Researcher: This site on a Spo0E family sporulation regulatory protein-aspartic acid phosphatase from Eubacteriales mixes lysines and arginines with hydrophobic side chains along its helices. How can an antibody Fv accommodate both charge and grease?

Target: MSKELMYIIITKMHLRLNDLIEKNDFNLLNEKVLHYSQRLDKVLSLYDRVVQRDKSYAFSLSHLNKAAKCN

Starting Fv: VH: EVQLVQSGAEVKKPGSSVKVSCKASGGIFILAAFSWVRQAPGQGLEWMGAIDPIDGTTNYAQKFQGRVTITADESTSTAYMELSSLRSEDTAVYYCARGSEETGEILYWGQGTLVTVSS VL: NFMLTQPHSVSESPGKTVTISCTRSSGRISNQFVQWYQQRPGSAPTTVIYEDDRRPSGVPDRFSGSIDSSSNSASLTISGLKTEDEADYYCQSSDSSGTIKVFGGGTKLTVL

A model of the two together, with the target as the first chain:
């Protein structure tokens, strides 16, 4: 799963949610707004887990190879 | 472009089960909800249930609760619907439908799978 | 726990405009997204409107969707009718949780 593609989709979801909030007079208790904010929360949680796995993998490779890319 | 390709037609006896597959291509599989919708001959569209692959959450229409099982396999980008205890009234075309990644609202449709239940 | 009611059939001449209604029996139509699907005879449904008023790529702009809170209904409007628009049309929305989907009964559009 591509982190970069997920980030693009998360950005689009966030923009869509902001549009829904505005179109519903900033009523954060509106059913649409609540439903899609919960959906975005699930996707953000998945993204955070993917990012953490990549950091852990890169950290492990750096220790094994005695090399940090940037010093 | 998102595409949904379903498994082929099936002929089943009453009391048996059927499992229909829906292979998705394009987009990010885990971010799209998958619905199953059926249509009996000459009838309208009837929602059966859906799965959200991100966490495996399923929701079923009350009519099918206890007989339908919807699953998803991210490794093969395939959603499945299994309907048990088949009756002649279950003769229908079964469609998979995939939601948009942004909202999960149904946007894409498979070609349909005819399931015929006859003695 | 709610129904979406559509007229059984509508007809109109080529080049004219038709509106197909979809009325929600309980809860507010504006609180959940409405989708519209076209089904030509012998074919799978295709989405012509999603999220109340959005068109998928490839759907002509003569298809439009709208919401009327006062009548608790959604509408699909097809302008510049073509004979190829002759099809069944279904609306669909969701319960208050957004998870249970309900289809309208469908409307047969005849282009005379």
């Amino acid at each position: 799963m591509s982190k970069e593609l997920m980030y693009i989709i998360i950005t689009k979801m966030h923009l869509r949610l902001n549009d829904l909030i505005e179109k519903n007079d900033f009523n954060l208790l509106n059913e649409k707004v609540l439903h899609y904010s919960q959906r975005l929360d699930k996707v953000l949680s998945l993204y955070d887990r993917v990012v953490q796995r990549d950091k852990s993998y890169a950290f492990s490779l750096s220790h094994l190879n005695k090399a940090a890319k940037c010093n | 472009e998102v595409q949904l390709v379903q498994s082929g037609a099936e002929v089943k006896k009453p009391g048996s089960s059927v499992k229909v597959s829906c292979k998705a291509s394009g987009g990010i599989f885990i971010l799209a909800a998958f619905s199953w919708v059926r249509q009996a001959p000459g009838q309208g569209l009837e929602w059966m249930g859906a799965i959200d692959p991100i966490d495996g959450t399923t929701n079923y229409a009350q009519k099918f609760q206890g007989r339908v099982t919807i699953t998803a396999d991210e490794s093969t980008s395939t959603a499945y619907m299994e309907l048990s205890s088949l009756r002649s009234e279950d003769t229908a075309v079964y469609y998979c439908a995939r939601g948009s990644e942004e909202t999960g609202e149904i946007l894409y449709w498979g070609q349909g799978t005819l399931v015929t239940v006859s003695s | 726990n709610f129904m979406l009611t559509q007229p059984h059939s509508v007809s109109e001449s080529p080049g004219k405009t038709v509106t197909i209604s979809c009325t929600r029996s309980s809860g507010r139509i504006s609180n959940q997204f409405v989708q519209w699907y076209q089904q030509r005879p012998g074919s799978a449904p295709t989405t012509v409107i999603y999220e109340d008023d959005r068109r998928p790529s490839g759907v002509p702009d003569r298809f439009s969707g709208s919401i009327d809170s006062s009548s608790n209904s959604a509408s699909l409007t097809i302008s510049g009718l073509k004979t190829e628009d002759e099809a069944d049309y279904y609306c669909q929305s969701s319960d208050s949780s957004g998870t249970i989907k309900v289809f309208g009964g469908g409307t047969k559009l005849t282009v005379l």

Modeller: The structures and binding effects here are all computed, not measured. HC and LC mark the antibody's heavy and light chains, each numbered sequentially; unprefixed residues are the target's.

Researcher: How does HC Thr103→Asp/Gly104→Ile stack up against the start?

Modeller: Ahead of it in predicted binding, so both mutations carry forward. In CDR-H3, HC Ile104 rests against Arg39, which glycine hardly reaches, while HC Asp103 gives up most of threonine's contact with Tyr36. The added packing may help, but neither mutation is isolated.

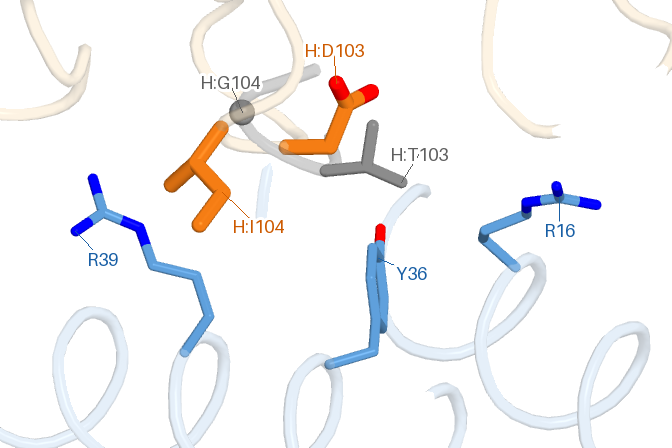
HC Thr103→Asp/Gly104→Ile near Arg16, Tyr36 and Arg39, with old side chains gray, new ones orange and target residues blue. Only one of the repeated predictions is pictured each time, with dashes for its possible hydrogen bonds; some don't hold up in repeat predictions, and the text doesn't count them.

Researcher: Does HC Asp55→Tyr/LC Phe33→Asp damage binding?

Modeller: It does; predicted binding suffers badly. HC Tyr55 trades a Lys42 salt bridge for contact with His35 and Arg39. LC Asp33 pairs with Lys32 but loses phenylalanine's packing against Leu20. The pose shifts, and HC Asp52 also loses Lys42.

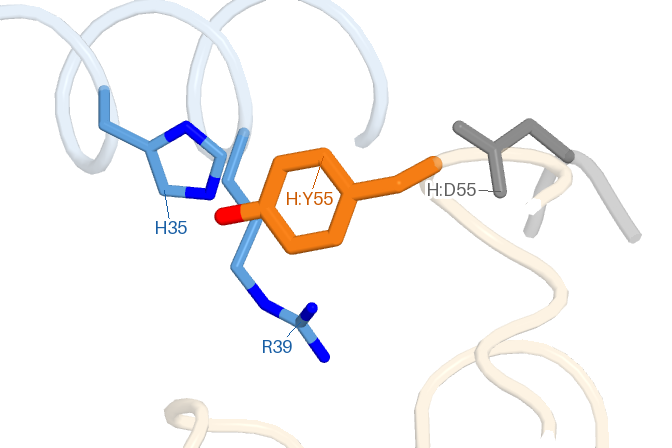
HC Asp55→Tyr near His35 and Arg39, with the old binder overlaid on the new pose.

Researcher: Should I worry about LC Phe33→Val/Asp53→Thr?

Modeller: Yes, binding is predicted to worsen. LC Val33 keeps Lys32 but misses Leu20, suggesting that hydrophobicity without reach is insufficient. LC Thr53 loses a glancing contact with Lys23.

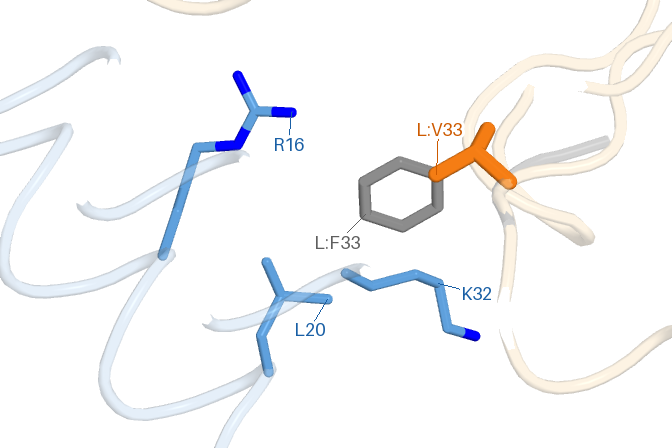
LC Phe33→Val near Arg16, Leu20 and Lys32.

Researcher: How does HC Ile30→Tyr/Glu102→Tyr compare with the best design so far?

Modeller: Behind it, as modelled. HC Tyr30 still touches Met1 and Leu46. HC Tyr102 gains Ile9 but gives up Met13 and the salt bridge to Lys12, possibly a poor exchange.

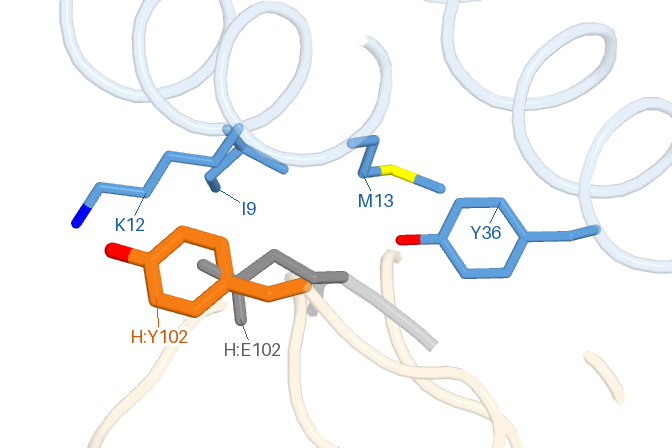
HC Glu102→Tyr near Ile9, Lys12, Met13 and Tyr36.

Researcher: Assess whether HC Ile54→Tyr/LC Ser96→Asn harms binding.

Modeller: It does; computed binding weakens. HC Ile54 nestles against Lys42, Val43 and Leu46. Tyrosine hydrogen-bonds to Arg49 but leaves both hydrophobic residues, which probably suit a compact, branched chain. LC Asn96 loses a backbone hydrogen bond with His35, and HC salt bridges to Arg39 and Lys42 disappear.

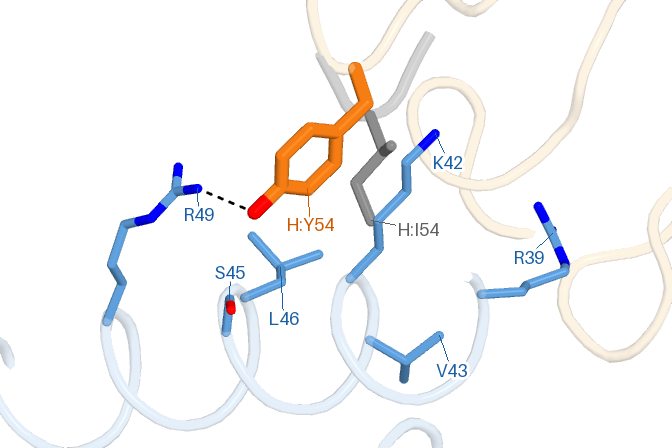
HC Ile54→Tyr near Lys42, Val43, Leu46 and Arg49.

Researcher: I'm worried about HC Ile30→Trp/LC Ser97→Leu. Should I be?

Modeller: Yes, weaker binding is expected. HC Trp30 loses isoleucine's contacts with Met1 and Leu46, perhaps because it is too bulky to settle there. LC Leu97 only grazes His35, where serine makes a backbone hydrogen bond.

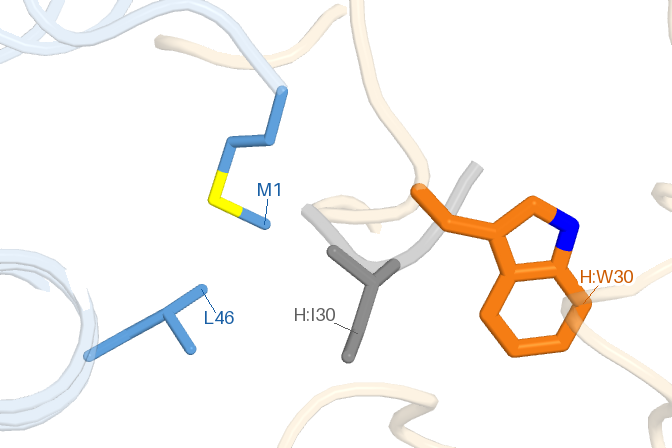
HC Ile30→Trp near Met1 and Leu46.

Researcher: Where does the HC Asp55→Asn/Glu101→Lys candidate stand?

Modeller: Predicted behind the best design so far. HC Asn55 loses the Lys42 salt bridge, while HC Lys101 touches Ile9 just as glutamate does. Removing two acids and adding a base plausibly suits this positive surface poorly.

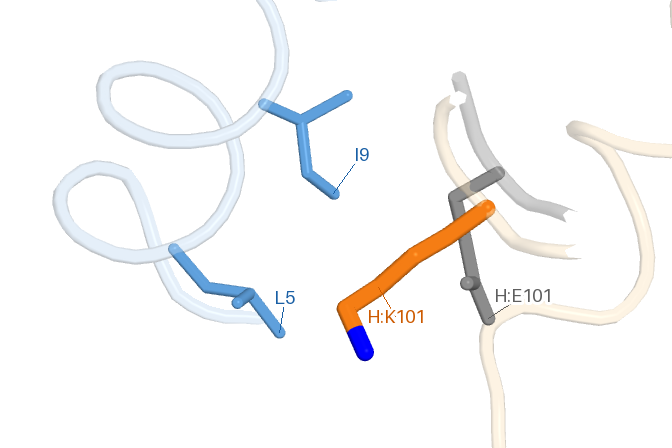
HC Glu101→Lys near Leu5 and Ile9.

Researcher: Does HC Ala32→Leu/Ala33→Lys hurt binding?

Modeller: It doesn't; predicted binding improves, and both mutations stay. HC Leu32, like alanine, only brushes Arg39, while HC Lys33 makes a new contact with it. Lysine's hydrocarbon stem may pack despite the like charges, but HC Glu102 loses its Lys12 salt bridge, so the contacts explain the gain only partly.

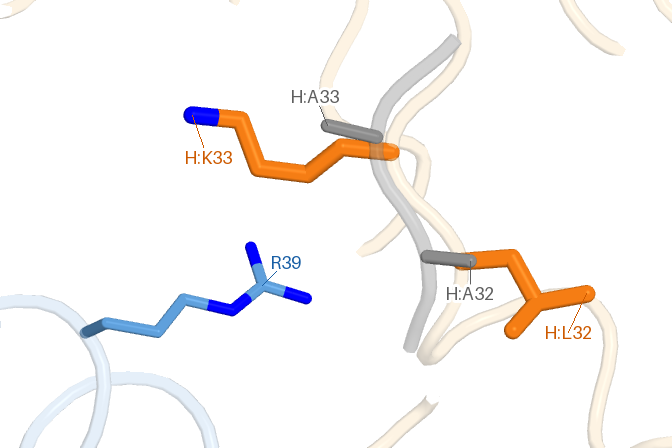
HC Ala32→Leu/Ala33→Lys near Arg39.

Researcher: Is HC Asp52→Ser/LC Asp52→Phe cause for concern?

Modeller: Yes, binding is predicted to worsen greatly. HC Asp52 pairs with Arg39 and Lys42, and LC Asp52 with Lys32. Neither replacement can form salt bridges, a likely cause, but the candidate's placement is too uncertain to describe new contacts.

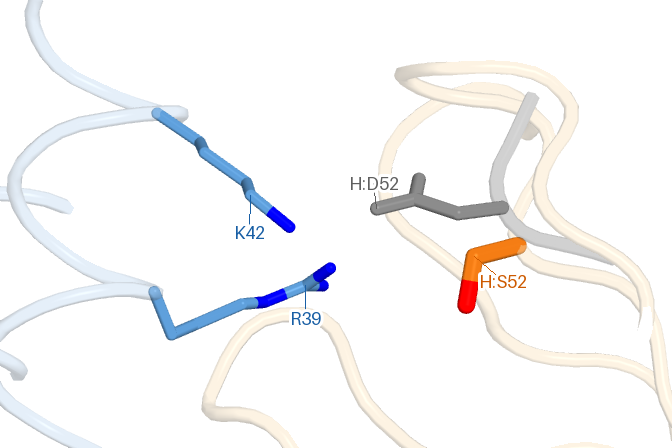
HC Asp52→Ser with Arg39 and Lys42.

Researcher: How does HC Asp103→Thr/LC Lys101→Leu stack up?

Modeller: Ahead in predicted binding, becoming the best design so far. Neither position steadily touches the target before or after, so the effect seems indirect. HC Glu102 regains its Lys12 salt bridge and LC Asn31 a backbone hydrogen bond with Lys32, while HC Ile30 loses Met1.

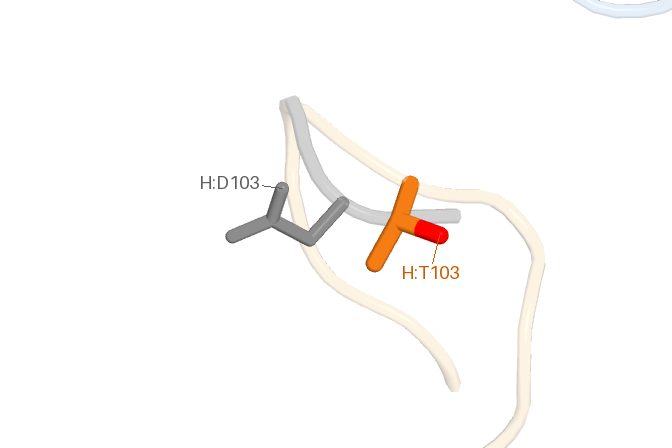
HC Asp103→Thr, with no target residue close enough to draw.

Researcher: Assess whether HC Ile104→Pro/LC Ser94→Asp damages binding.

Modeller: It doesn't; modelled binding is about the same, and the pair is not kept. HC Pro104 loses the packing against Arg39, so that contact looks dispensable here. LC position 94 has no steady target contact either way.

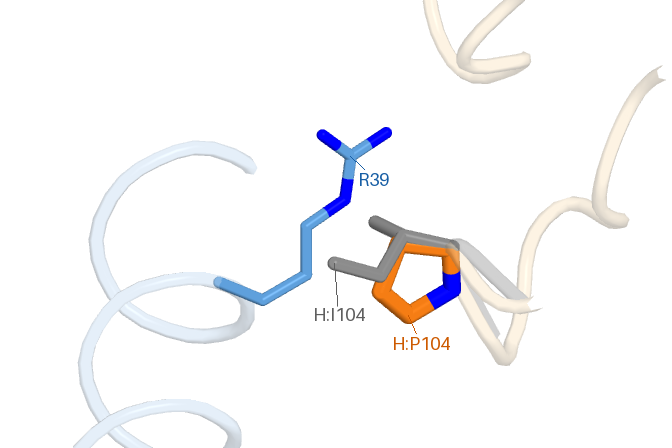
HC Ile104→Pro near Arg39.

Researcher: Should HC Glu105→Asp/LC Gln32→Phe worry me?

Modeller: Yes, binding is expected to weaken. LC Gln32 hydrogen-bonds to Glu31, whereas phenylalanine can only lie against it, probably a poor match for a carboxylate. Neither acid at HC position 105 steadily engages the target here.

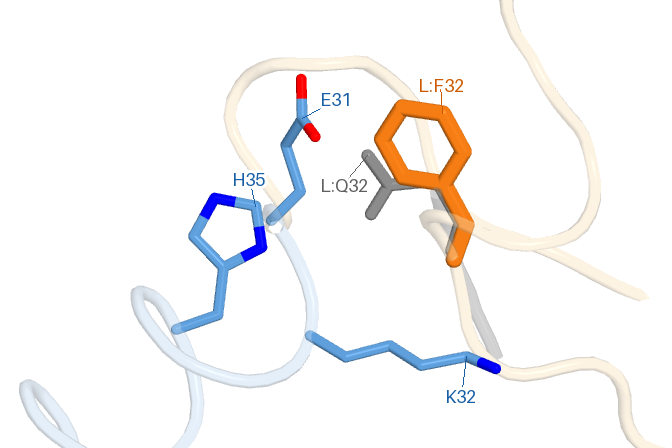
LC Gln32→Phe near Glu31, Lys32 and His35.

Researcher: How does LC Glu51→Asp/Arg54→Ser compare?

Modeller: Behind the best design so far in the predictions. LC Asp51 keeps the Arg16 salt bridge. LC Ser54 removes a like charge beside Arg16, but also arginine's packing against it. That loss, with LC Asn31's lost backbone bond to Lys32, may outweigh the relief and two new HC hydrogen bonds to Arg16.

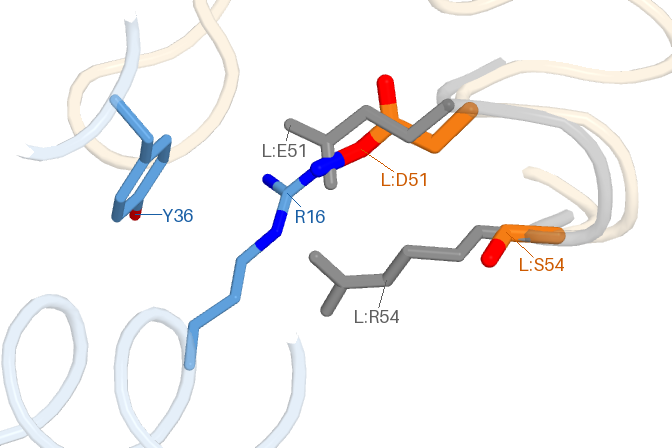
LC Glu51→Asp/Arg54→Ser near Arg16 and Tyr36.

Researcher: Does HC Asp55→Tyr/Glu102→Gln impair binding?

Modeller: It doesn't; predicted binding is roughly level, and the best design so far stays. Salt bridges to Lys42 and Lys12 go, but HC Tyr55 lies against Lys42, and HC Gln102 keeps its packing with Lys12 and Met13. Packing may therefore substitute for charge here. This also casts suspicion on LC Phe33→Asp in the earlier candidate containing HC Tyr55.

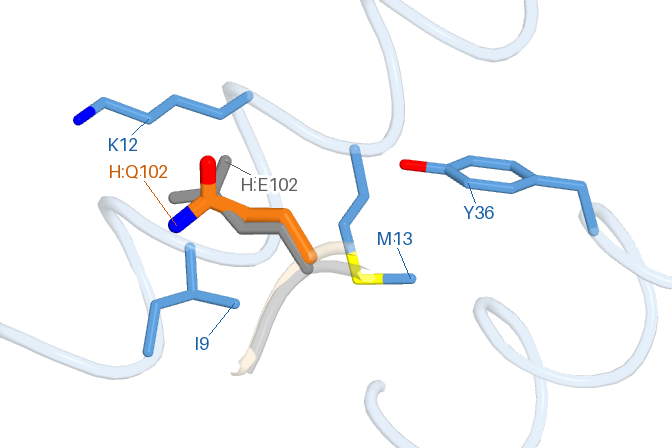
HC Glu102→Gln near Ile9, Lys12, Met13 and Tyr36.

Researcher: Might LC Phe33→Tyr/Asp53→Ser wreck binding?

Modeller: Yes, a large loss is predicted. LC Tyr33 keeps Lys32 but loses Leu20, perhaps because its hydroxyl fits that hydrophobic spot poorly. LC Ser53 also forfeits aspartate's salt bridge with Lys23, so either mutation could be responsible.

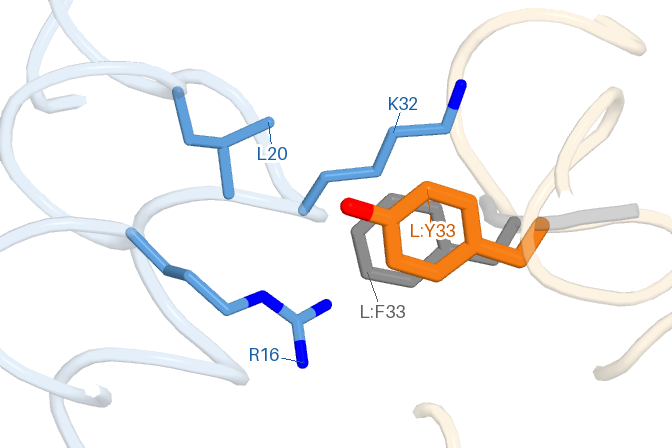
LC Phe33→Tyr near Arg16, Leu20 and Lys32.

Researcher: Which design is best overall?

Modeller: The one carrying HC Ala32→Leu/Ala33→Lys/Gly104→Ile and LC Lys101→Leu, with HC position 103 back at threonine. It is predicted to bind far better than the start, with a confidently modelled interface.

Its sequence: VH: EVQLVQSGAEVKKPGSSVKVSCKASGGIFILLKFSWVRQAPGQGLEWMGAIDPIDGTTNYAQKFQGRVTITADESTSTAYMELSSLRSEDTAVYYCARGSEETIEILYWGQGTLVTVSS VL: NFMLTQPHSVSESPGKTVTISCTRSSGRISNQFVQWYQQRPGSAPTTVIYEDDRRPSGVPDRFSGSIDSSSNSASLTISGLKTEDEADYYCQSSDSSGTILVFGGGTKLTVL

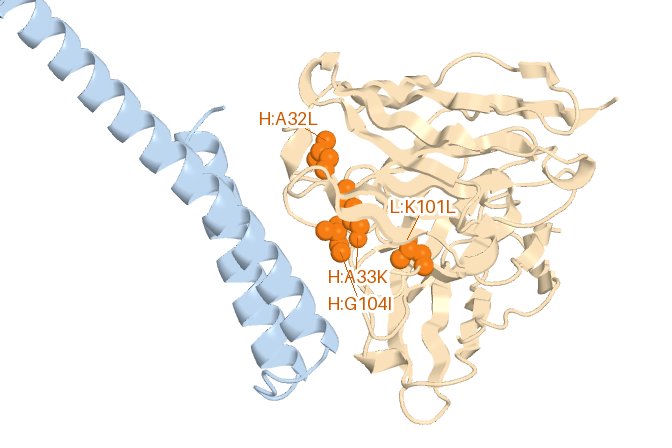
The final complex, with the target pale blue, the binder pale orange and side chains that differ from the start as orange spheres.

Researcher: What does this target want from a binder?

Modeller: The predictions favor acids facing its basic residues: HC Asp52 at Arg39 and Lys42, LC Glu51 at Arg16, LC Asp52 at Lys32 and LC Asp53 at Lys23. They also favor well-fitted hydrophobic side chains: LC Phe33 on Leu20, HC Ile54 on Val43 and Leu46, and HC Ile30 on Leu46. Polar residues complete the interface, with LC Gln32 bonding to Glu31, the small LC Ser96 and LC Ser97 beside His35, and glutamate or glutamine at HC position 102 spanning Lys12 and Met13.

Because the mutations come in pairs, these individual preferences are inferences. With that limit, the predictions argue against replacing LC Phe33, putting large aromatics at HC positions 30 and 54 or LC position 32, and removing Asp52 from both HC and LC.